# Recognition of a DUF3892 protein by an antibody Fv

The target was a DUF3892 domain-containing protein from Pseudomonadota: MADFGITAVRYNSSKTHIDYVQVRQDLPDAFGPPRTVSRAFVADLIRMGKASFQTWTMNTSTNKWNVGAHVHVIDGEYLTTDRNSTKRDNLGNLPQF

The starting design was an antibody Fv: VH: QVQLVQSGAEVKKPGASVKVSCKGSGYTFTDYYLHWVRQAPGQRLEWIGEINPQNGKAKYNQKFKGRVTLTVDISASTAYMELSSLRSEDTAVYYCARESGDYSNSLDIWGQGTLVTVSS VL: DVVMTQSPLSLPVTPGEPASISCRSSQSLEKKGRDPEVNWYLQKPGQSPQLLIYGVSNRASGVPDRFSGSGSGTDFTLKISRVEAEDVGVYYCMQVLNKQMTFGQGTKVEIK

Modelled complex:
Amino acid sequence: MADFGITAVRYNSSKTHIDYVQVRQDLPDAFGPPRTVSRAFVADLIRMGKASFQTWTMNTSTNKWNVGAHVHVIDGEYLTTDRNSTKRDNLGNLPQF
Amino acid sequence: QVQLVQSGAEVKKPGASVKVSCKGSGYTFTDYYLHWVRQAPGQRLEWIGEINPQNGKAKYNQKFKGRVTLTVDISASTAYMELSSLRSEDTAVYYCARESGDYSNSLDIWGQGTLVTVSS
Amino acid sequence: DVVMTQSPLSLPVTPGEPASISCRSSQSLEKKGRDPEVNWYLQKPGQSPQLLIYGVSNRASGVPDRFSGSGSGTDFTLKISRVEAEDVGVYYCMQVLNKQMTFGQGTKVEIK
């Protein structure tokens, strides 16, 4: 069970990769506030074994979070939930911010 | 083929320790949390704890009062559960299980189980 | 600690008939602004547990559509629309709250 949830993504201007992600800490009795962090910094934390991430999606029927797939690094600095795909920055259908 | 293969059955005396191994194959070992779950005869499944193989960080069910230690050997793709100060009520089948990478906090692949018998 | 209570503990069924298993938690599983994380497992005779349902209502890969899950708050249900002989075994609900996992007692489903 991961340390953080990724809740949203921001693509670069050409939409070829993710520049930033929005993350929240998974605390015992609460979720942490949303933080905007570099995609590359998240990849650094995962590669160094310093933090773990899952995708979180909003259930619009309940206004509550669904915990989703674990996030992995591909090609050194890009993120994916599917290690069997060669597609970089594949976090599913997370909203953009 | 994704699988978890555990070490063989063990017979122990009260006060001893046991170390059960769980070898993962057919997938990238460091990408998935591993869990340990036991089942005493006629009893429910009981969660023991989890370990992140990437960083060795473990979390435990408090019931075990620091008697359990989870470790990994990444180079061998193997996780270990060590339970110390054994009691007769620790007699159980011990399972390792992989947390799904695709499903929220679910255990999608299970080892075959290891019977640990604690008797005088 | 969250306690999960299953009923019935024993469920003899006739093949082709529906079956229903209830699981109740000692506290709401919707705390922390999260949808409930309730899973269902089947342990067939002589086998390790296998995942059937995750996140209350989602079937795991390869699970037949005769299995369905539902529930909210403290009350959760697994339904089998038409029981088959291969469905015998012990069914467990499991909850995840605050990174702790707790199983129910199990429900033994057998052919009568």

The site centred on the target's N-terminal Met1, which lay among residues from both antibody chains. On one side, VH reached target Ile46, Gly49, Ser52, His70 and His72. On the other, VL met the target's Asp26–Phe31 stretch and the strand carrying Lys64 and Trp65.

All structures, and the effect of every substitution, came from computational prediction rather than measurement. Antibody residues are marked VH or VL and numbered sequentially along each chain; unmarked residues belong to the target. Each design was built on the running best, initially the starting Fv, and compared with it.

## The N-terminal pocket and its flanks

Design 1 combined VH Asn55→Asp/Asp102→Gly with VL Glu30→Asn/Gly33→Leu. VH Asn55 had hydrogen-bonded to the Gly49 backbone, and VH Asp102 had grazed Ala69. VL Glu30 had formed a salt bridge with Lys64, and VL Gly33 a backbone hydrogen bond with Trp65. Predicted binding was weaker. VL Leu33 kept the backbone bond and added packing against Phe31, but the Lys64 salt bridge and the bond from VH position 55 were gone. These polar losses may have outweighed the extra packing.

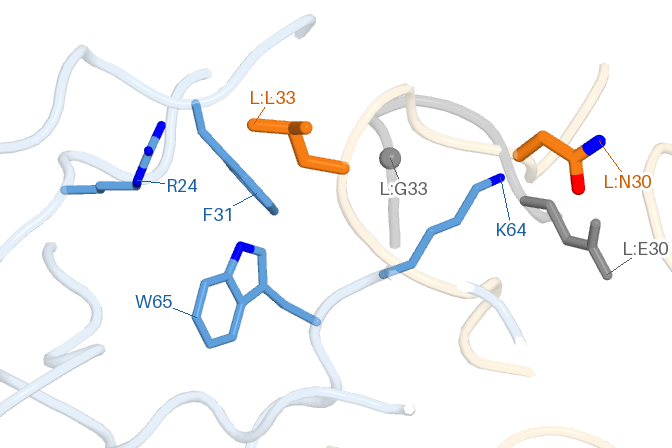
VL Gly33→Leu/Glu30→Asn near target Phe31, Lys64 and Trp65, with old side chains gray, new ones orange and target residues blue. These views use one predicted model apiece and draw its polar contacts as dashes; the text follows the consensus of the predictions, so the two can differ.

Design 2 made the single substitution VH Tyr33→Leu. The tyrosine had rested against Met1, Ser52 and His70, with hydrogen bonds to Ser52 and the Met1 backbone. The design came out far behind in the prediction, and no reliable binding geometry emerged. Leucine has neither a flat ring nor a hydroxyl, so it probably could not serve this partly polar surface.

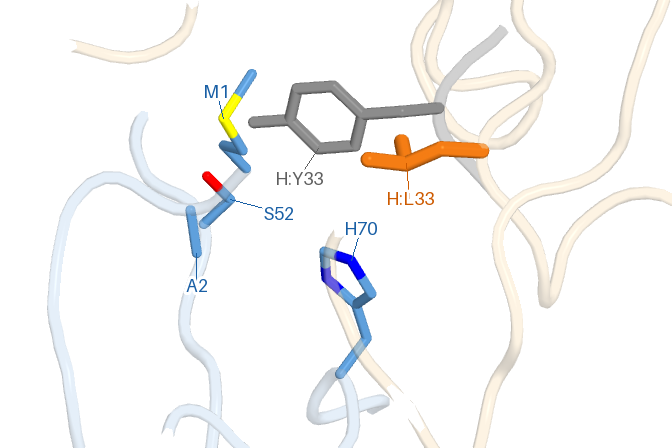
VH Tyr33→Leu with target Met1, Ala2, Ser52 and His70.

Design 3 joined VH Asn52→Tyr/Gly101→Lys/Ser104→Val to VL Arg34→Tyr. VH Asn52 and VH Ser104 had only brushed Ser52 and Val67, respectively, while VH Gly101 had shared a backbone hydrogen bond with His70. VL Arg34 had paired with Asp26 and lain against Phe31. The modelled interface deteriorated sharply, leaving the Fv's placement uncertain. Crowding by three larger VH side chains was one plausible cause, and removal of the salt bridge another.

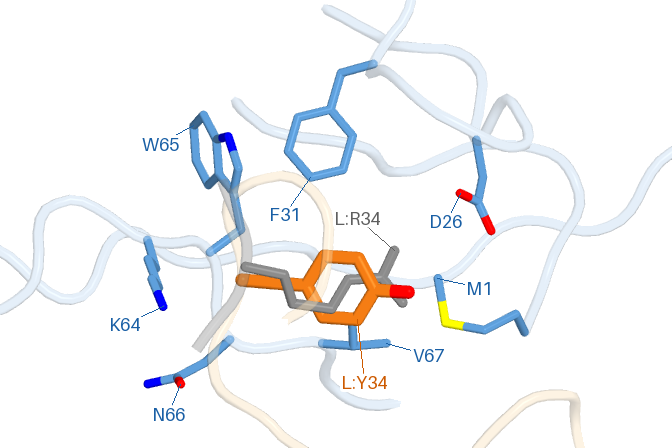
VL Arg34→Tyr with target residues including Asp26, Phe31 and Trp65.

In design 4, VL Lys99→His replaced a side chain that had touched Met1 and Asp26 and hydrogen-bonded to the Ala2 backbone. Predicted binding was much weaker, and the new contacts could not be assigned. Histidine, shorter and mostly neutral, probably lacked the reach and charge that suited this acidic neighbourhood.

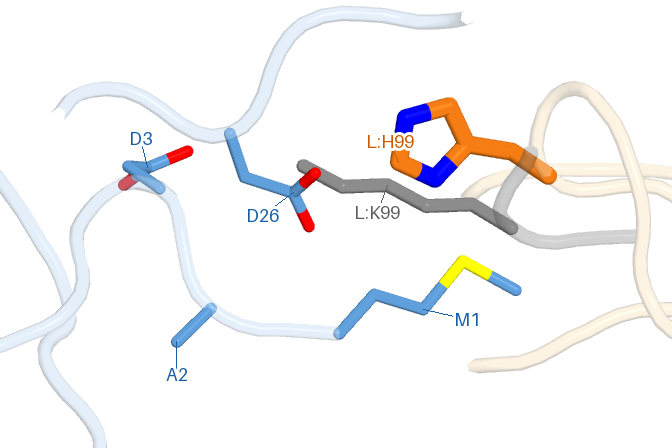
VL Lys99→His with target Met1, Ala2, Asp3 and Asp26.

Design 5 introduced VH Glu50→Tyr, where the glutamate had packed against Met1 and hydrogen-bonded to its backbone. The modelled interface deteriorated. Tyrosine still touched Met1 but made no such bond, and the bonds from VH Tyr33 and VL Lys99 to the first two target residues also disappeared. A carboxylate likely suited the pocket because a free N-terminus can carry a positive charge.

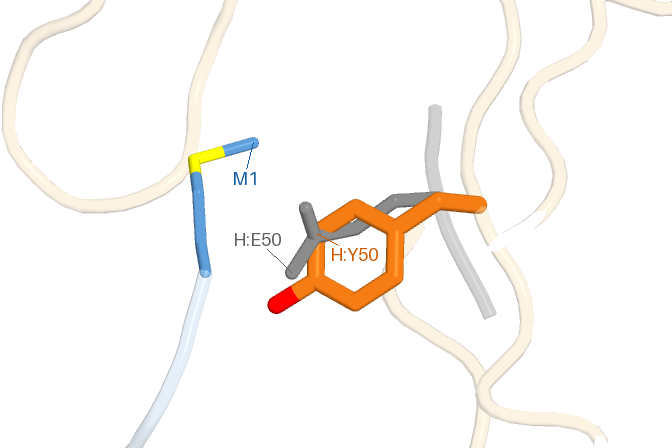
VH Glu50→Tyr beside target Met1.

Design 6 carried VH Gln54→Glu/Asn55→Ser/Asn105→Gly and VL Glu30→Leu. VH Gln54 and VH Asn55 had bonded to the backbones of Ile46 and Gly49, respectively. VH Asn105 had touched Met1 and bonded to target Gln54, and VL Glu30 had paired with Lys64. This combination fell far behind in the prediction and gave no dependable model of the complex. It disturbed four polar contacts at once, so no single substitution could be blamed.

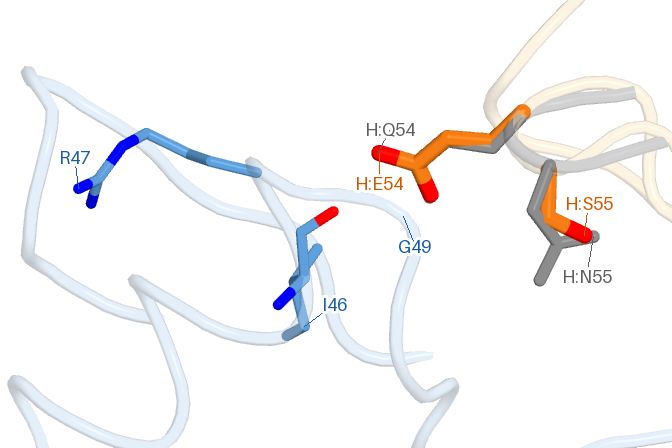
VH Gln54→Glu/Asn55→Ser, laid onto the earlier design's pose, with target Ile46, Arg47 and Gly49.

Design 7, VH Glu50→Leu, again replaced the glutamate that bonded to the Met1 backbone. Predicted binding was much weaker, with no well-defined arrangement of the partners. An aromatic and an aliphatic replacement had now both lost ground, suggesting that this position needed the glutamate's polar interaction as well as packing.

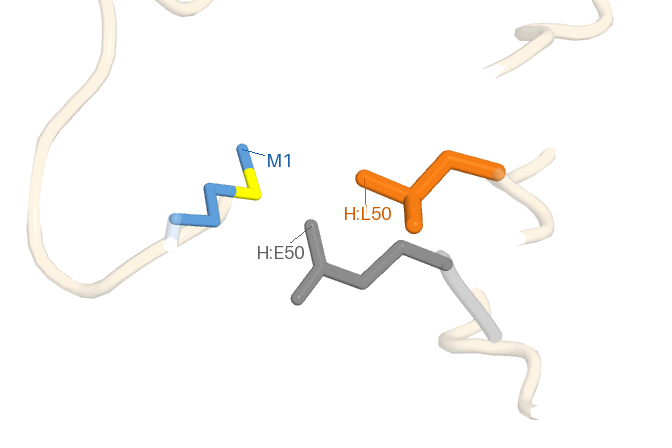
VH Glu50→Leu beside target Met1.

## The Gly49–Ser52 segment and the surface around Val67

Design 8 made the substitution VH Lys57→Tyr, at a position with no persistent target contact. It came out ahead in the prediction and became the running best. The tyrosine lay along Gly49, Lys50, Ala51 and Ser52, and both touched and hydrogen-bonded to Asp3. Its ring apparently covered underused surface while its hydroxyl found a polar partner. Elsewhere, VH Trp47 met Met1, and VH Gln54 and VH Asn55 gained bonds to the target backbone, although VH Asp31 lost its salt bridge with Arg83.

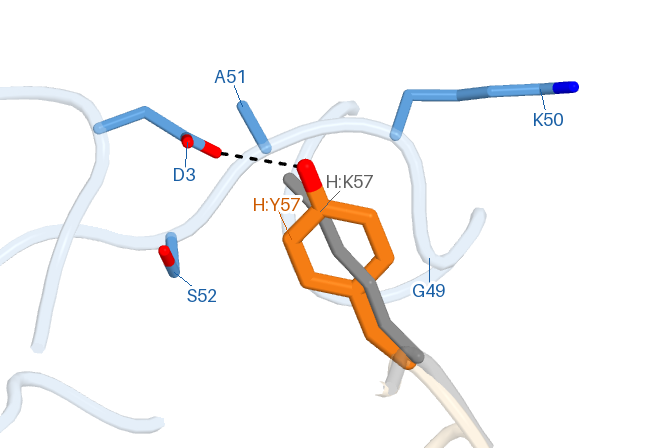
VH Lys57→Tyr, with the old binder laid onto the new pose, beside target Asp3 and Gly49–Ser52.

Design 9 added VH Glu50→Leu and VL Lys32→Asp/Arg34→Trp/Gln100→Met to that background. VH Glu50 had bonded to Met1, which VL Gln100 only grazed, and VL Arg34 had rested on Trp56 in this model. VL Lys32 had paired with Asp26, bonded to the Leu27 backbone and lain along Asp29–Phe31. The modelled interface deteriorated greatly. VL Trp34 packed broadly against Phe31, Trp56 and Trp65–Val67, but VH Leu50 lacked the bond to Met1, and VL Asp32 retained only a glancing contact with Phe31. Repulsion from Asp26 and Asp29 may have compounded the cost already seen for VH Leu50.

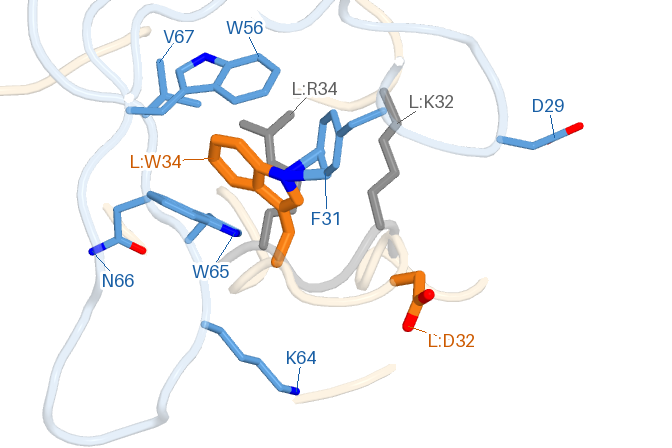
VL Arg34→Trp/Lys32→Asp with target residues including Asp29, Phe31, Trp56 and Trp65.

Design 10, VL Glu37→Asp, shortened a side chain that had packed against Val67. Predicted binding was much weaker. The aspartate made no lasting target contact, and across the interface VH Tyr57 lost its bond to Asp3, although VL Lys31 gained contacts. Since the charge was unchanged, the reach of one extra methylene group probably mattered.

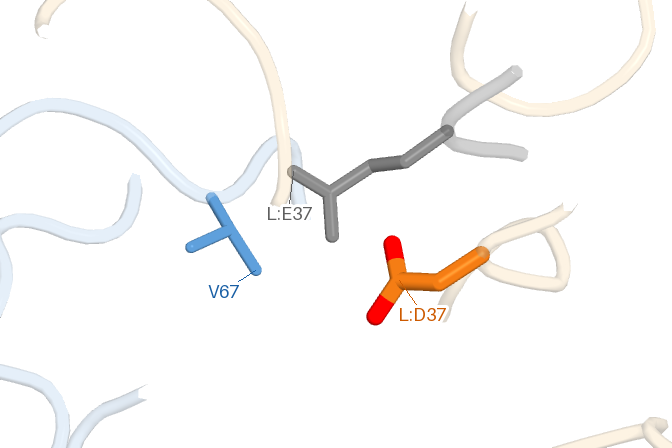
VL Glu37→Asp beside target Val67.

Design 11 introduced VH Ser104→Ile. In the running best, the serine had sat against Val67 and Gly68 and hydrogen-bonded to the Val67 backbone. The design finished far behind in the prediction and could not be placed with confidence. A branched side chain without a hydroxyl probably fitted poorly so close to the target's main chain.

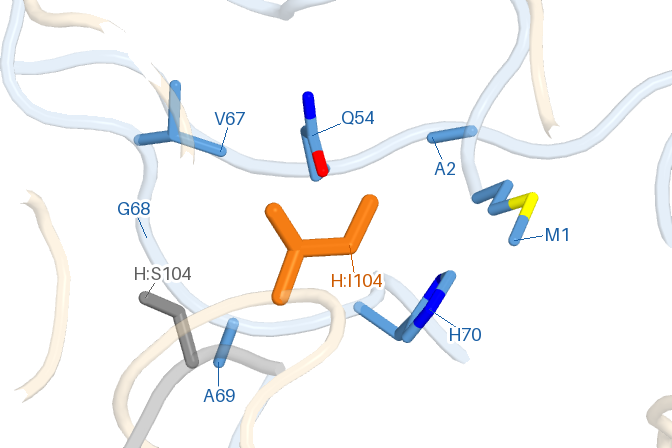
VH Ser104→Ile with target residues including Gln54, Val67 and Gly68.

Design 12 combined VH Tyr57→Arg/Ser104→Asp with VL Asp35→Glu/Lys99→Glu. VH Tyr57 had covered Asp3 and Gly49–Ser52, and VH Ser104 had met Val67 and Gly68. VL Asp35 had bonded to Asn59, Thr62 and the Trp65 backbone, while VL Lys99 had touched Met1 and Asp26 and paired with Asp3. Predicted binding was far weaker, and no trustworthy contacts could be read. Charge reversal beside two target aspartates was a plausible contributor, though its effect was not isolated.

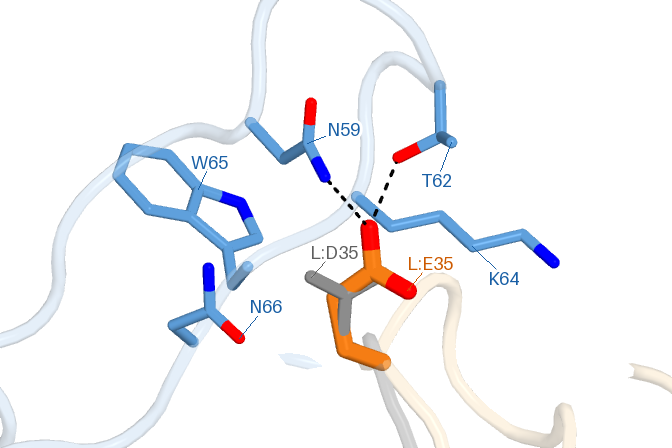
VL Asp35→Glu with target Asn59, Thr62 and Lys64–Asn66.

## The His72 edge and the Trp65 strand

In design 13, VH Asn52→Asp altered a residue that had made no consistent contact with the target. The modelled interface improved, and this became the running best. The aspartate only skimmed His72. An electrostatic effect was possible, but the contacts did not explain the gain.

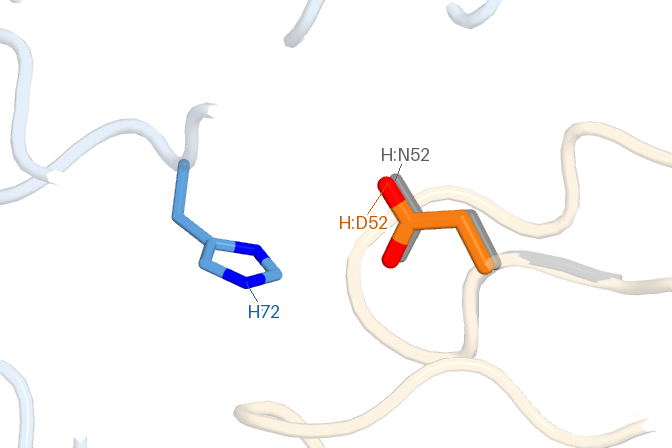
VH Asn52→Asp beside target His72.

Design 14 brought together VH Glu99→Asn and VL Gly33→Asn/Arg34→Lys/Asp35→Asn. VH Glu99 had hydrogen-bonded to His70, and VL Arg34 had touched Phe31. VL Gly33 and VL Asp35 had made backbone bonds with Trp65, the aspartate also bonding to Asn59 and Thr62. Predicted binding was stronger, and all four substitutions passed into the running best.

Both backbone bonds to Trp65 survived. VL Asn33 added a bond to the Asn63 backbone and packing against Lys64, VL Lys34 lay against Phe31 and Trp65, and VL Asn35 bonded to Thr62 and Asn66. VH Asn99 scarcely reached His70. A closer fit of the VL loop along the strand may have outweighed that lost bond, but the credit belonged to the set.

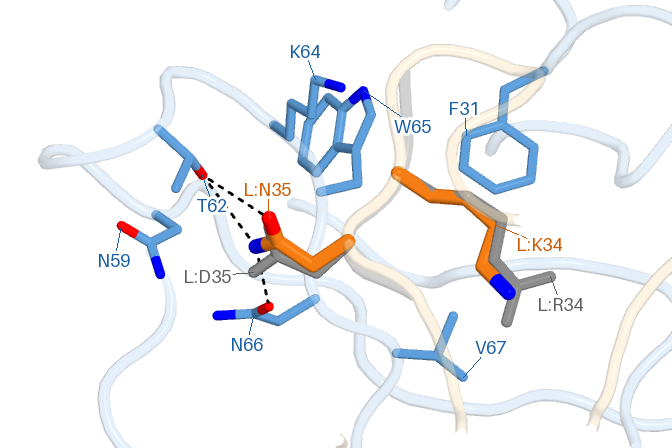
VL Asp35→Asn/Arg34→Lys with target residues including Phe31, Thr62, Trp65 and Asn66.

Design 15 restored four starting residues through VH Tyr57→Lys and VL Asn33→Gly/Lys34→Arg/Asn35→Asp. The tyrosine had engaged Asp3, Gly49, Ala51 and Ser52, and the VL trio had contacted Phe31 and Thr62–Asn66. The design came out far behind in the prediction. VH Lys57 merely brushed Gly49. The VL loop kept its Trp65 backbone bonds and gained a salt bridge from VL Arg34 to Asp26, but lost its bonds to Thr62, Asn63 and Asn66. The decline probably reflected the undoing of contacts gained in designs 8 and 14.

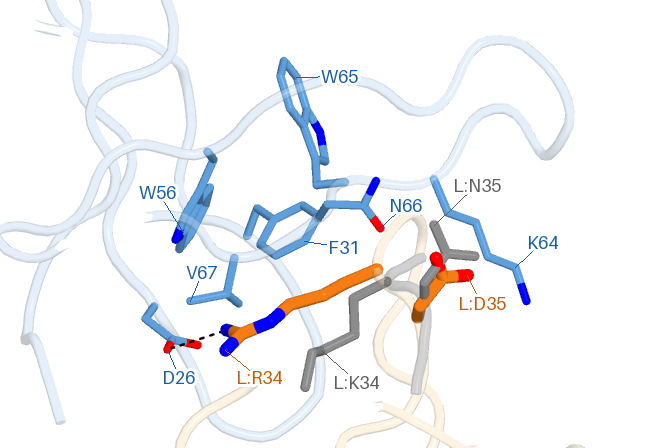
VL Asn35→Asp/Lys34→Arg with target residues including Asp26, Phe31, Lys64 and Trp65.

## The interface as a whole

Design 14 was the best overall, with a confidently modelled interface and much stronger predicted binding than the start. It carried VH Asn52→Asp/Lys57→Tyr/Glu99→Asn and VL Gly33→Asn/Arg34→Lys/Asp35→Asn.

Its sequence was: VH: QVQLVQSGAEVKKPGASVKVSCKGSGYTFTDYYLHWVRQAPGQRLEWIGEIDPQNGYAKYNQKFKGRVTLTVDISASTAYMELSSLRSEDTAVYYCARNSGDYSNSLDIWGQGTLVTVSS VL: DVVMTQSPLSLPVTPGEPASISCRSSQSLEKKNKNPEVNWYLQKPGQSPQLLIYGVSNRASGVPDRFSGSGSGTDFTLKISRVEAEDVGVYYCMQVLNKQMTFGQGTKVEIK

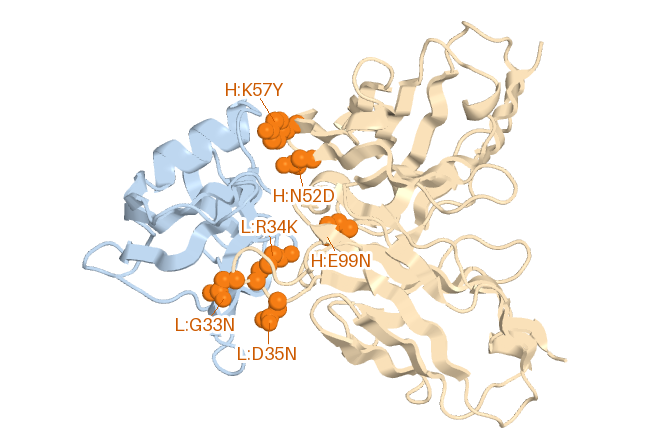
The final complex, with the target pale blue, the Fv pale orange and side chains that differ from the start as orange spheres.

The predictions favored a binder that enclosed Met1 with VH Trp47, VH Asn105, VL Val96 and VL Met101 while offering its backbone the carboxylate of VH Glu50. They favored tyrosines at VH 33 and VH 57, long positive side chains at VL 32 and VL 99 near Asp26, and, for unclear reasons, aspartate at VH 52. Along the Trp65 strand, they preferred backbone pairing supported by VL Asn33, VL Lys34 and VL Asn35, a combination tested only as a group. Near Val67, they favored a small serine at VH 104 and the full length of glutamate at VL 37.

The changes to avoid, by the same predictions, were trading hydrogen-bonding side chains for hydrophobic bulk, shortening those that just reached the target and, probably, placing acids beside Asp3, Asp26 or Asp29.